# Tuning a minibinder interface one side chain at a time

The target was 2-amino-4-hydroxy-6-hydroxymethyldihydropteridine diphosphokinase from a Chromatiales bacterium.

Target sequence: MAKAYVSVGSNIDREKNVAAALERMKAEVGELECSRIWETTAVGFEGDAFYNLVVAFDTALSPQELAGLLRSMEDELGRDRSGGKFSSRSMDLDLLLYDDLILDEDGLTLPRPEILEYAFVLCPLAEIAGSIKHPVTGFTFAMIWDQFDPTSQPMWPVDH

Starting binder, 68 residues: MSLEYLRILFRIALKLSGGDPDEALEKMEDMVERVLEQKSPEEADRLFREMYDEVMRLYEEVKRRLER

The predicted pose of the binder on its target:
């Protein structure tokens, strides 16, 4: 069993689509540990704000099998790939970490580079994995988040 | 590993070094070592040269700015 972390994002019917993604993931991989859901601004384009969160779970799937499963879930839940990396998304599911594995092959990069680039990934990840070290930097996600400039990428927790 | 990713790593190392580029470079050496540990000796040698060139470029850029 390995510990995996996945970023979940949506800015199309985001409340419904995030809920659907979480139920679909539970059905495939079992119990999830979830961060809070955060409302975040679109990065790199004009668009509606996202809901973003990070989930963690144990899995017997390989990194490649898990990445494939996440891709199939995105397709099932209506991801629009025509707009490229920075576009509106009904569902975006990205593998962030798989234990402490450092991997860069066959279109899969772990730890995912976006962890260090975007608050909408780093903030919720640090919330549930703050004491875990980033496999390349050797710093904990709490340390990395503490030095991140929060004013450059505004975000707010969704109250419920 | 892309040049953009190396720039991000260096920025993090620099911030966590209080803006000291010499300390940041030491941290970058540790990071490069972790990336290379999982590679074959042949891949590690090639990747080291590529990463070292970019890391030194970033280091020298910061040193120049601080000397003003």
């Amino acid at each position: 069993m390995a510990k995996a972390y996945v970023s979940v994002g949506s800015n199309i019917d985001r409340e419904k689509n995030v809920a659907a993604a979480l139920e679909r993931m539970k059905a495939e991989v079992g119990e999830l540990e979830c961060s809070r859901i955060w409302e975040t601004t679109a990065v790199g384009f004009e668009g509606d704000a996202f809901y973003n969160l990070v989930v963690a779970f144990d899995t017997a799937l390989s990194p490649q099998e898990l990445a494939g499963l996440l891709r199939s879930m995105e397709d099932e839940l209506g991801r629009d790939r025509s707009g490229g990396k920075f576009s509106s998304r009904s569902m975006d599911l990205d593998l962030l970490l798989y234990d402490d594995l450092i991997l860069d092959e066959d279109g899969l990069t772990l730890p995912r580079p976006e962890i260090l680039e975007y608050a909408f990934v780093l903030c919720p990840l640090a919330e549930i994995a703050g004491s875990i070290k980033h496999p390349v930097t050797g710093f904990t996600f709490a340390m990395i988040w503490d030095q991140f400039d929060p004013t450059s990428q505004p975000m707010w927790p969704v109250d419920h | 590993m892309s040049l953009e990713y190396l720039r991000i790593l260096f920025r993090i190392a620099l911030k966590l070094s209080g803006g000291d580029p010499d300390e940041a470079l030491e941290k970058m050496e540790d990071m490069v070592e972790r990336v290379l540990e999982q590679k074959s000796p042949e891949e590690a040698d090639r990747l080291f040269r590529e990463m070292y060139d970019e890391v030194m470029r970033l280091y020298e850029e910061v040193k120049r700015r601080l000397e003003r």

The binder met the site with two helices. On helix 1, Y5, I8 and I12 lay along target P113, L116, E117 and F139, L9 touched target V136, and K15 and L16 reached target Q147. On helix 2, K27, M31, R34 and V35 faced the target loop from V136 to F139, and Q38 rested on target I102.

All structures and binding effects here were computed, and none was tested experimentally. Each mutant was compared with the baseline, the best design up to that point, and a mutation was kept only if it improved on that baseline. Mutations always refer to the binder.

## 1. I12V

The I12V change was predicted to help binding, and the mutant became the baseline. In helix 1, isoleucine had touched target L116 and F139, whereas the smaller valine touched only L116. Binder K15 left target Q147, but binder Y5 gained packing against target T109 and a hydrogen bond to the backbone of P111. Trimming the side chain may have let the helix settle differently.

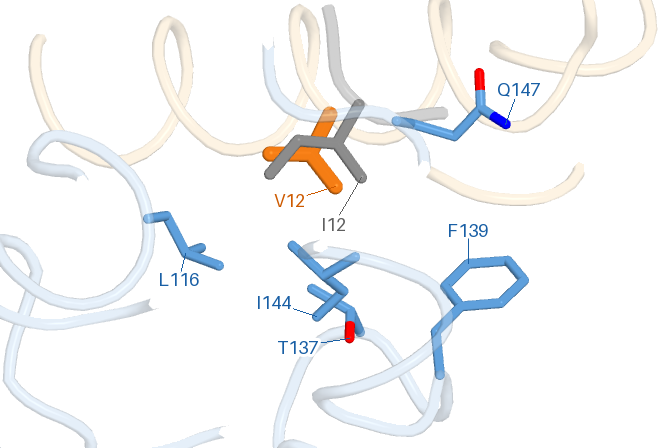
I12V near target L116, F139 and Q147, with the old side chain gray, the new one orange and target residues blue. Only one of the repeated predictions is pictured each time, with dashes for its possible hydrogen bonds; the discussion ignores those that don't recur across predictions.

## 2. Q38M

Q38M weakened predicted binding to the target. Methionine lay against target I102 from helix 2, as glutamine had, but binder Y5 lost its hold on target T109 and P111. Replacing the polar amide with a hydrophobic tip brought no new partner.

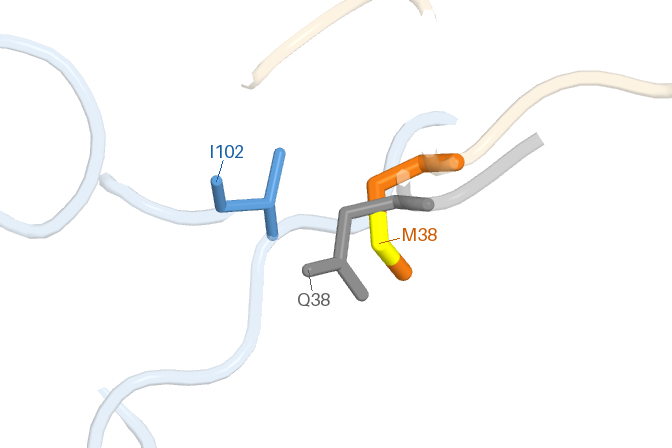
Q38M beside target I102.

## 3. I8E

I8E was expected to weaken binding greatly. Isoleucine in helix 1 had covered target L116 and E117. Glutamate kept only E117, and binder Y5 again left target T109 and P111. The likely cost was the loss of hydrophobic packing, together with placing one acid beside another.

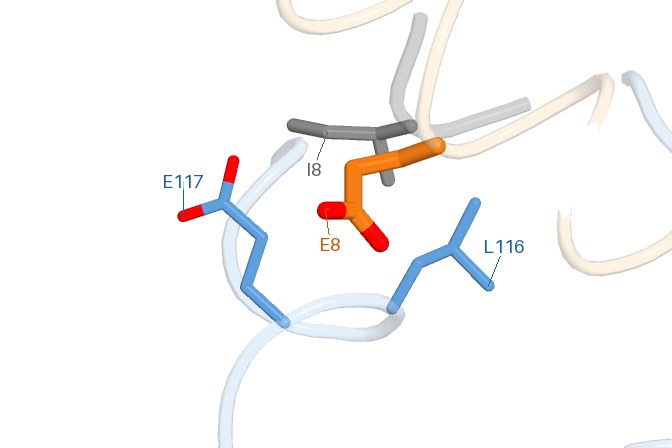
I8E with target L116 and E117.

## 4. Q38F

In silico, Q38F sharply lowered affinity for the target. Phenylalanine still touched target I102, while binder Y5 slipped off target T109. As with methionine, a more hydrophobic side chain seemed to offer nothing here, and the rigid ring may also have fitted poorly.

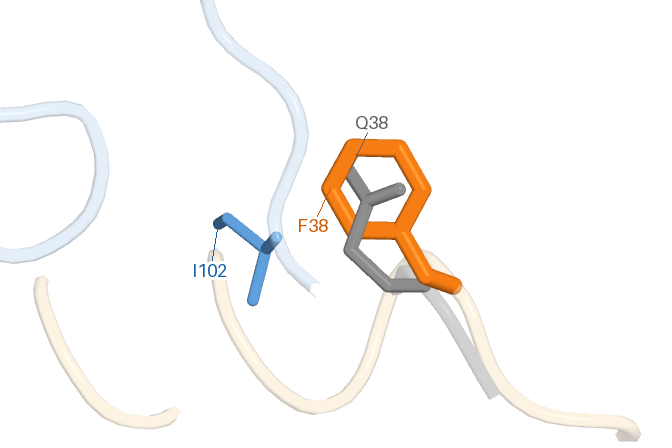
Q38F beside target I102.

## 5. I8D

The I8D change hurt modelled binding, though less than I8E. Aspartate gave up target L116 and sat close to the like charge of E117, and binder Y5 lost target T109 and P111. Meanwhile binder L9 and V12 picked up target L116 and F139 respectively, and K15 hydrogen-bonded to the backbone of target Q147. These gains may have softened the penalty for an acid at position 8.

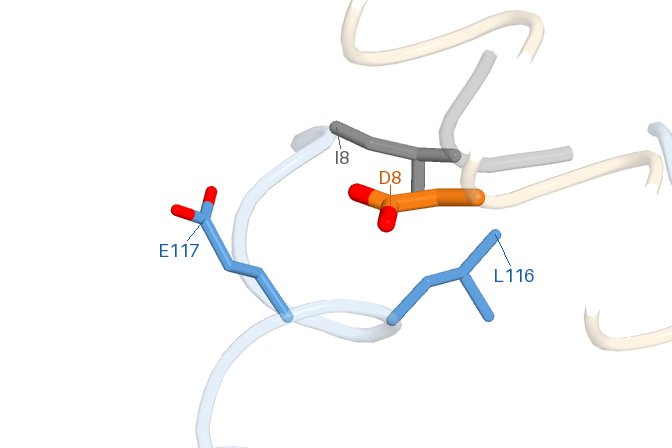
I8D with target L116 and E117.

## 6. L9M

L9M severely weakened predicted binding. Leucine in helix 1 had rested against target V136, but the methionine mutant could not be placed reliably on the target. That left no contacts to explain why so conservative a substitution cost so much.

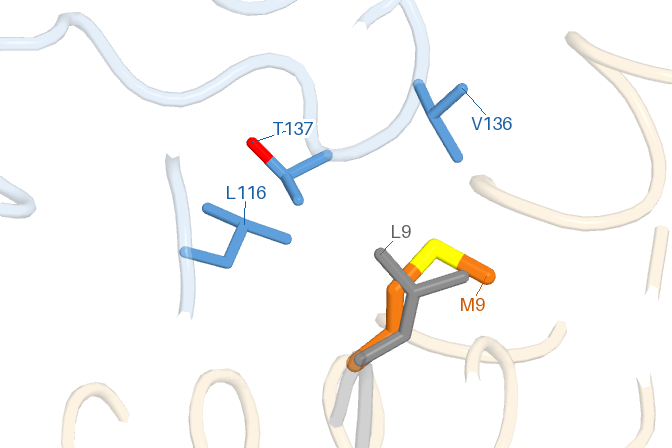
L9M near target L116, V136 and T137.

## 7. R34Q

R34Q was expected to weaken binding considerably. From helix 2, arginine had hydrogen-bonded to the backbone of target V136 and T137 while lying against V136. Glutamine only grazed target I102, P135 and V136. Arginine's long arm and guanidinium group suit exposed backbone carbonyls, and the shorter, neutral amide apparently could not stand in.

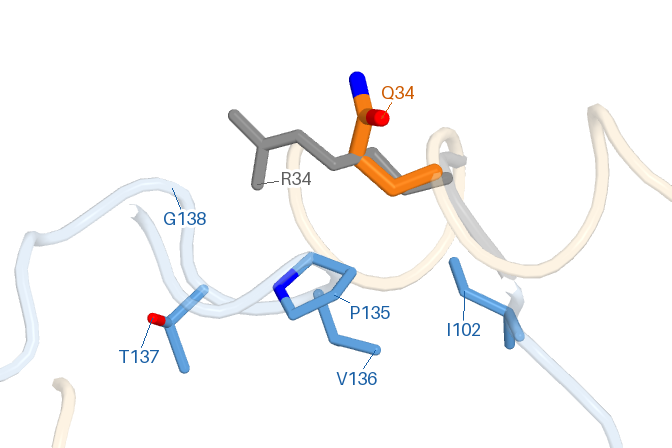
R34Q with target I102 and the loop from P135 to G138.

## 8. L9W

In silico, L9W left affinity about the same and was not kept. Tryptophan retained leucine's contact with target V136. Binder S2 took over a backbone hydrogen bond to target D104 from M1, which now packed there instead. Binder V12 gained target F139, E4 moved away from the like charge of target E117, and Y5 lost its bond to target P111. These gains and losses may have cancelled.

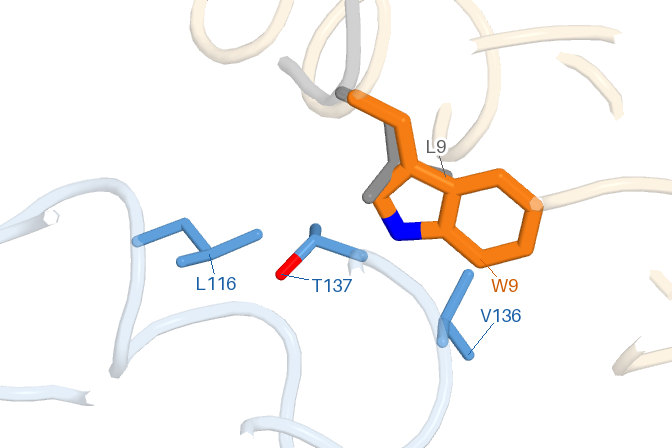
L9W near target L116, V136 and T137.

## 9. Y5M

The Y5M change was predicted to hurt binding badly. Tyrosine in helix 1 had packed against target T109 and P113 and hydrogen-bonded to the backbone of P111. Methionine, with neither ring nor hydroxyl, lay on target L116 as the binder shifted position. Binder I8 traded target L116 for F148, L9 reached target F139 and I144, and M1 lost its bond to target D104. The tyrosine probably helped fix the helix's register.

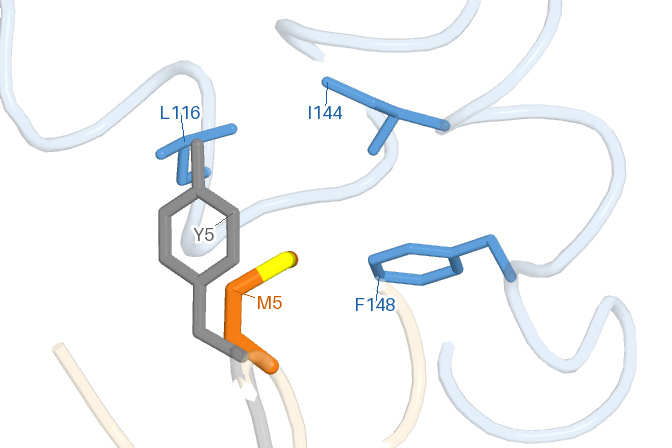
Y5M near target L116, I144 and F148, with the old binder overlaid on the new pose.

## 10. R34Y

R34Y greatly weakened modelled binding to the target. No dependable binding arrangement emerged once the arginine that bonded to target V136 and T137 was gone. Tyrosine can donate a hydrogen bond, but a single hydroxyl on a stiff ring was presumably a poor substitute for a flexible guanidinium.

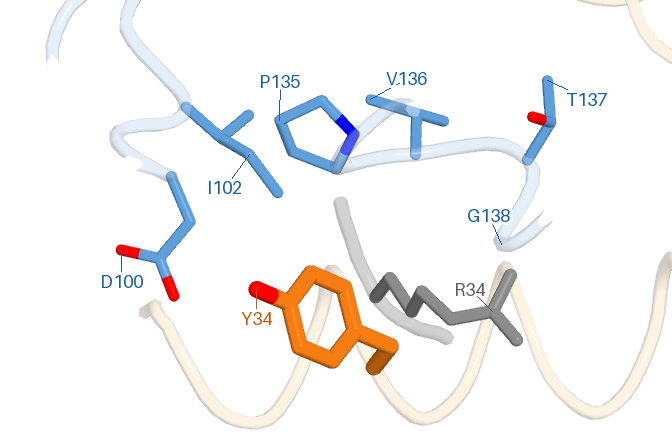
R34Y with target D100, I102 and the loop from P135 to G138.

## 11. R34E

R34E was expected to weaken binding drastically. Again the binder's position on the target became uncertain. A carboxylate cannot donate hydrogen bonds to backbone carbonyls, so this fitted the inference that the target's V136 and T137 favored a long, positively charged donor.

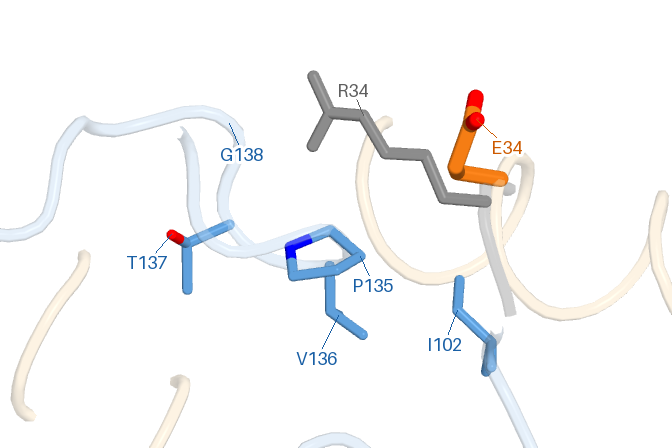
R34E with target I102 and the loop from P135 to G138.

## 12. L9H

In silico, L9H lowered affinity by a wide margin. Histidine kept target V136 and added L116. Binder V35 also gained target I102, and Q38 gained target L101 and a hydrogen bond to the backbone of D100. These extra contacts did not explain the outcome. A polar ring among hydrophobic neighbors might be costly, but polarity could not account for methionine's result at the same position.

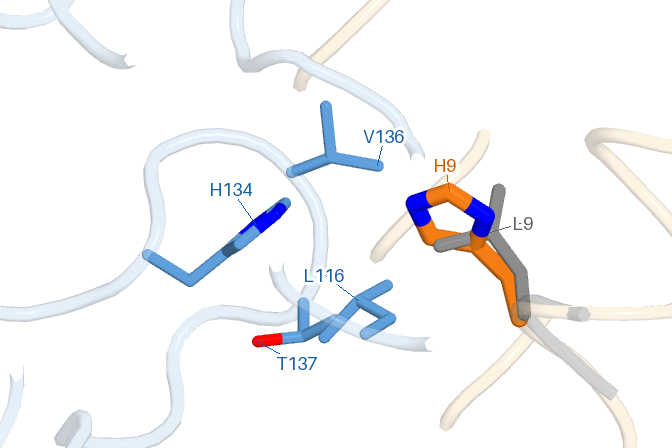
L9H near target L116, H134, V136 and T137.

## 13. M31V

The M31V change strongly hurt predicted binding. Methionine in helix 2 had spanned target V136 and T137, whereas valine reached only V136. Binder L9 gained target L116, without making up the difference. The short, branched valine probably left part of the loop uncovered, and it is also less favorable in a helix.

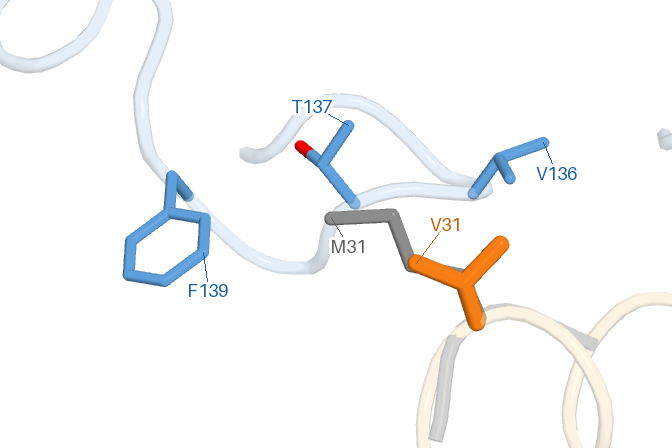
M31V with target V136, T137 and F139.

## 14. Q38R

Q38R left predicted binding essentially unchanged, so glutamine stayed. Arginine kept the packing on target I102 and added a salt bridge and a backbone hydrogen bond to D100. The cost of desolvating and ordering a long charged side chain may have offset these gains. Still, this polar replacement fared better than either hydrophobic one.

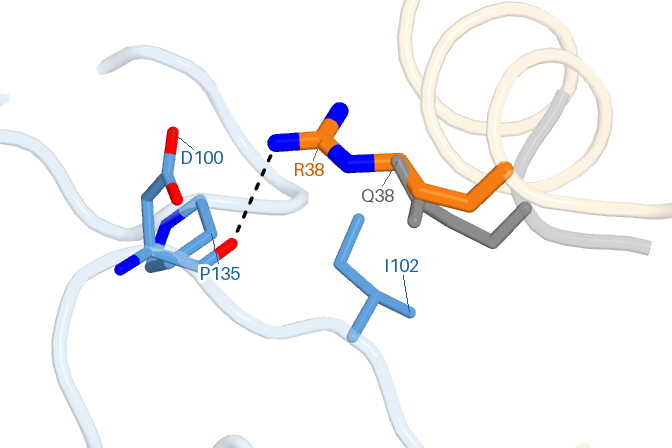
Q38R with target D100, I102 and P135.

## 15. M1D

M1D was expected to weaken binding substantially. At the binder's N-terminus, M1 had made a backbone hydrogen bond to target D104. Aspartate made no lasting contact, and binder Y5 lost target T109 and P111. Although the original bond used the backbone, the new negative charge may have pushed the terminus away from the acidic D104.

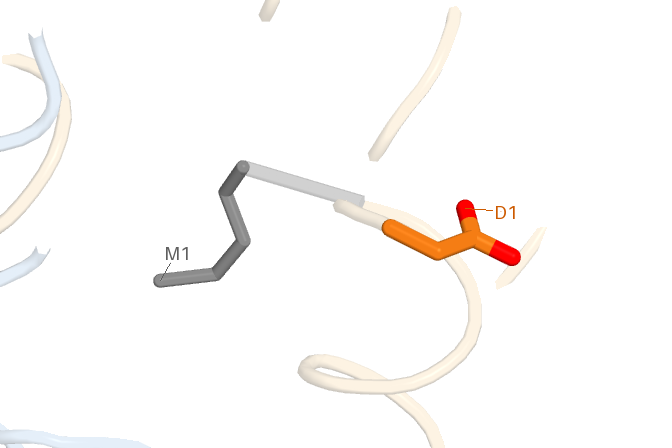
M1D, with the old binder overlaid on the new pose and no target residue near enough to draw.

## 16. K39L

In silico, K39L had little effect on affinity and was not kept. Position 39 lay in the loop after helix 2, and neither lysine nor leucine touched the target consistently. With no partner there, exchanging a charge for a hydrophobic group presumably mattered little.

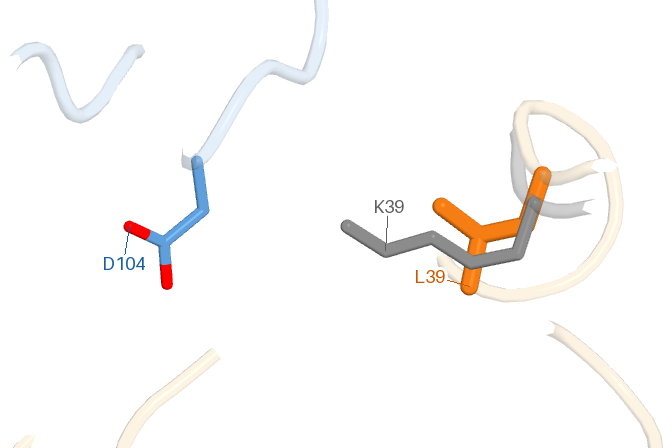
K39L near target D104.

## 17. E4R

The E4R change was predicted to help binding, and it joined I12V in the baseline. Glutamate in helix 1 had sat near the like charge of target E117, and arginine formed a salt bridge with it. On helix 2, binder V35 gained target I102, and Q38 gained target L101 and a hydrogen bond to the backbone of D100. Turning repulsion into attraction was the likeliest source of the improvement.

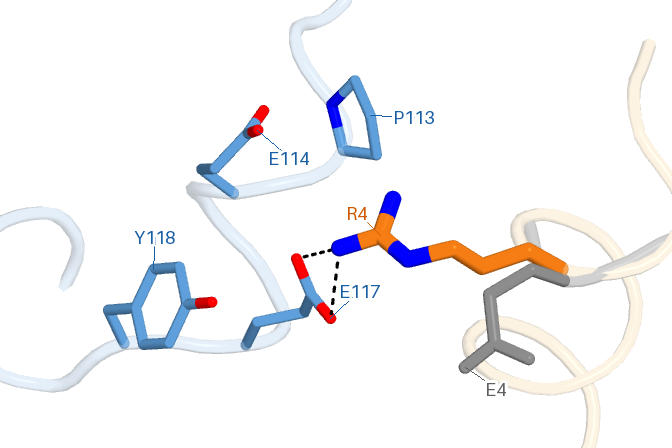
E4R with target P113, E114, E117 and Y118.

## 18. K27M

K27M left modelled binding about where it was, so lysine stayed. Both side chains lay against target F139 from helix 2. The contact probably relied on the nonpolar stem, which either residue could supply, and not on lysine's charge.

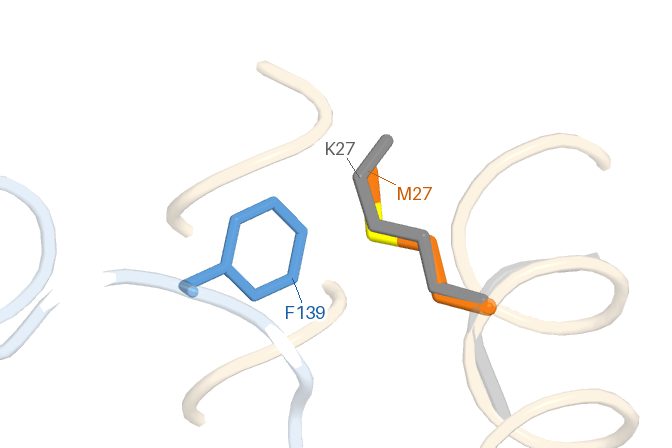
K27M beside target F139.

## 19. Q38A

Q38A was expected to weaken binding greatly. In this baseline, glutamine packed on target L101 and I102 and hydrogen-bonded to the backbone of D100 and I102. Alanine kept none of this, and the binder shifted, pulling K27 off target F139 and M31 off target V136 and T137. Glutamine therefore seemed to tether the end of helix 2.

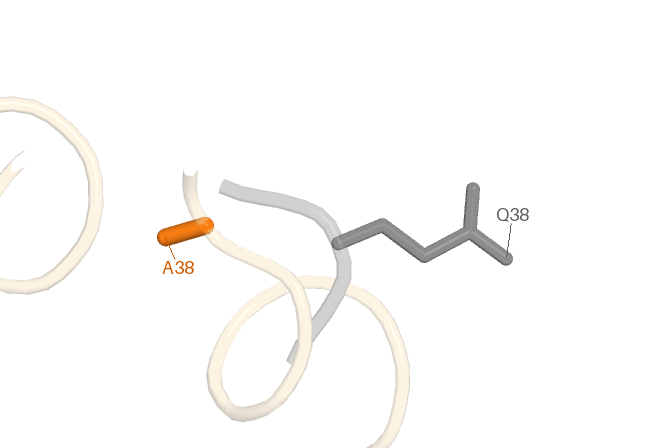
Q38A, with the old binder overlaid on the new pose and no target residue near enough to draw.

## The resulting design

The best design carried E4R+I12V. It was predicted to bind far better than the starting binder, and its interface was modelled with confidence.

Final sequence: MSLRYLRILFRVALKLSGGDPDEALEKMEDMVERVLEQKSPEEADRLFREMYDEVMRLYEEVKRRLER

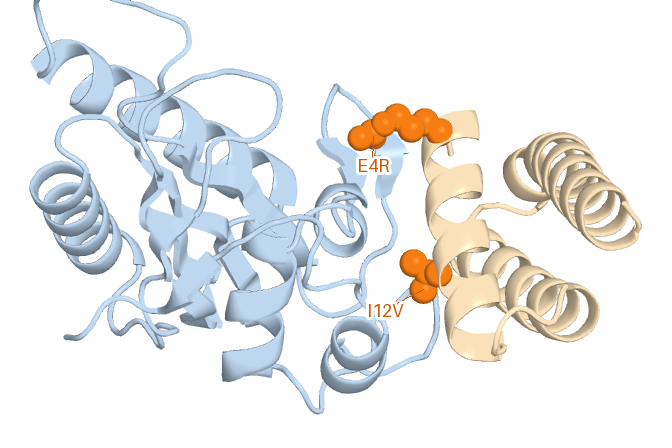
The final complex, with the target pale blue, the binder pale orange and the side chains changed by E4R+I12V as orange spheres.

## What the predictions favored

On helix 1, the predictions favored a positive charge at position 4 to pair with target E117, and tyrosine at 5 to pack on target T109 and P113 and bond to the P111 backbone. Target L116 was best served by a hydrophobic residue at 8 and a small valine at 12. Position 9, against target V136, accepted leucine or tryptophan but followed no simple rule.

On helix 2, they favored methionine at 31 to cover target V136 and T137, and arginine at 34 to bond to the backbone of the same residues. Position 38 needed a long polar side chain, glutamine or arginine, facing target D100 to I102. Positions 27 and 39 tolerated the hydrophobic replacements tried.

The features to avoid were acids at binder positions 1, 4 and 8, near target D104 and E117, along with methionine or histidine at 9 and alanine or bulky hydrophobic residues at 38. Every replacement tried for Y5, M31 or R34 carried a large predicted cost.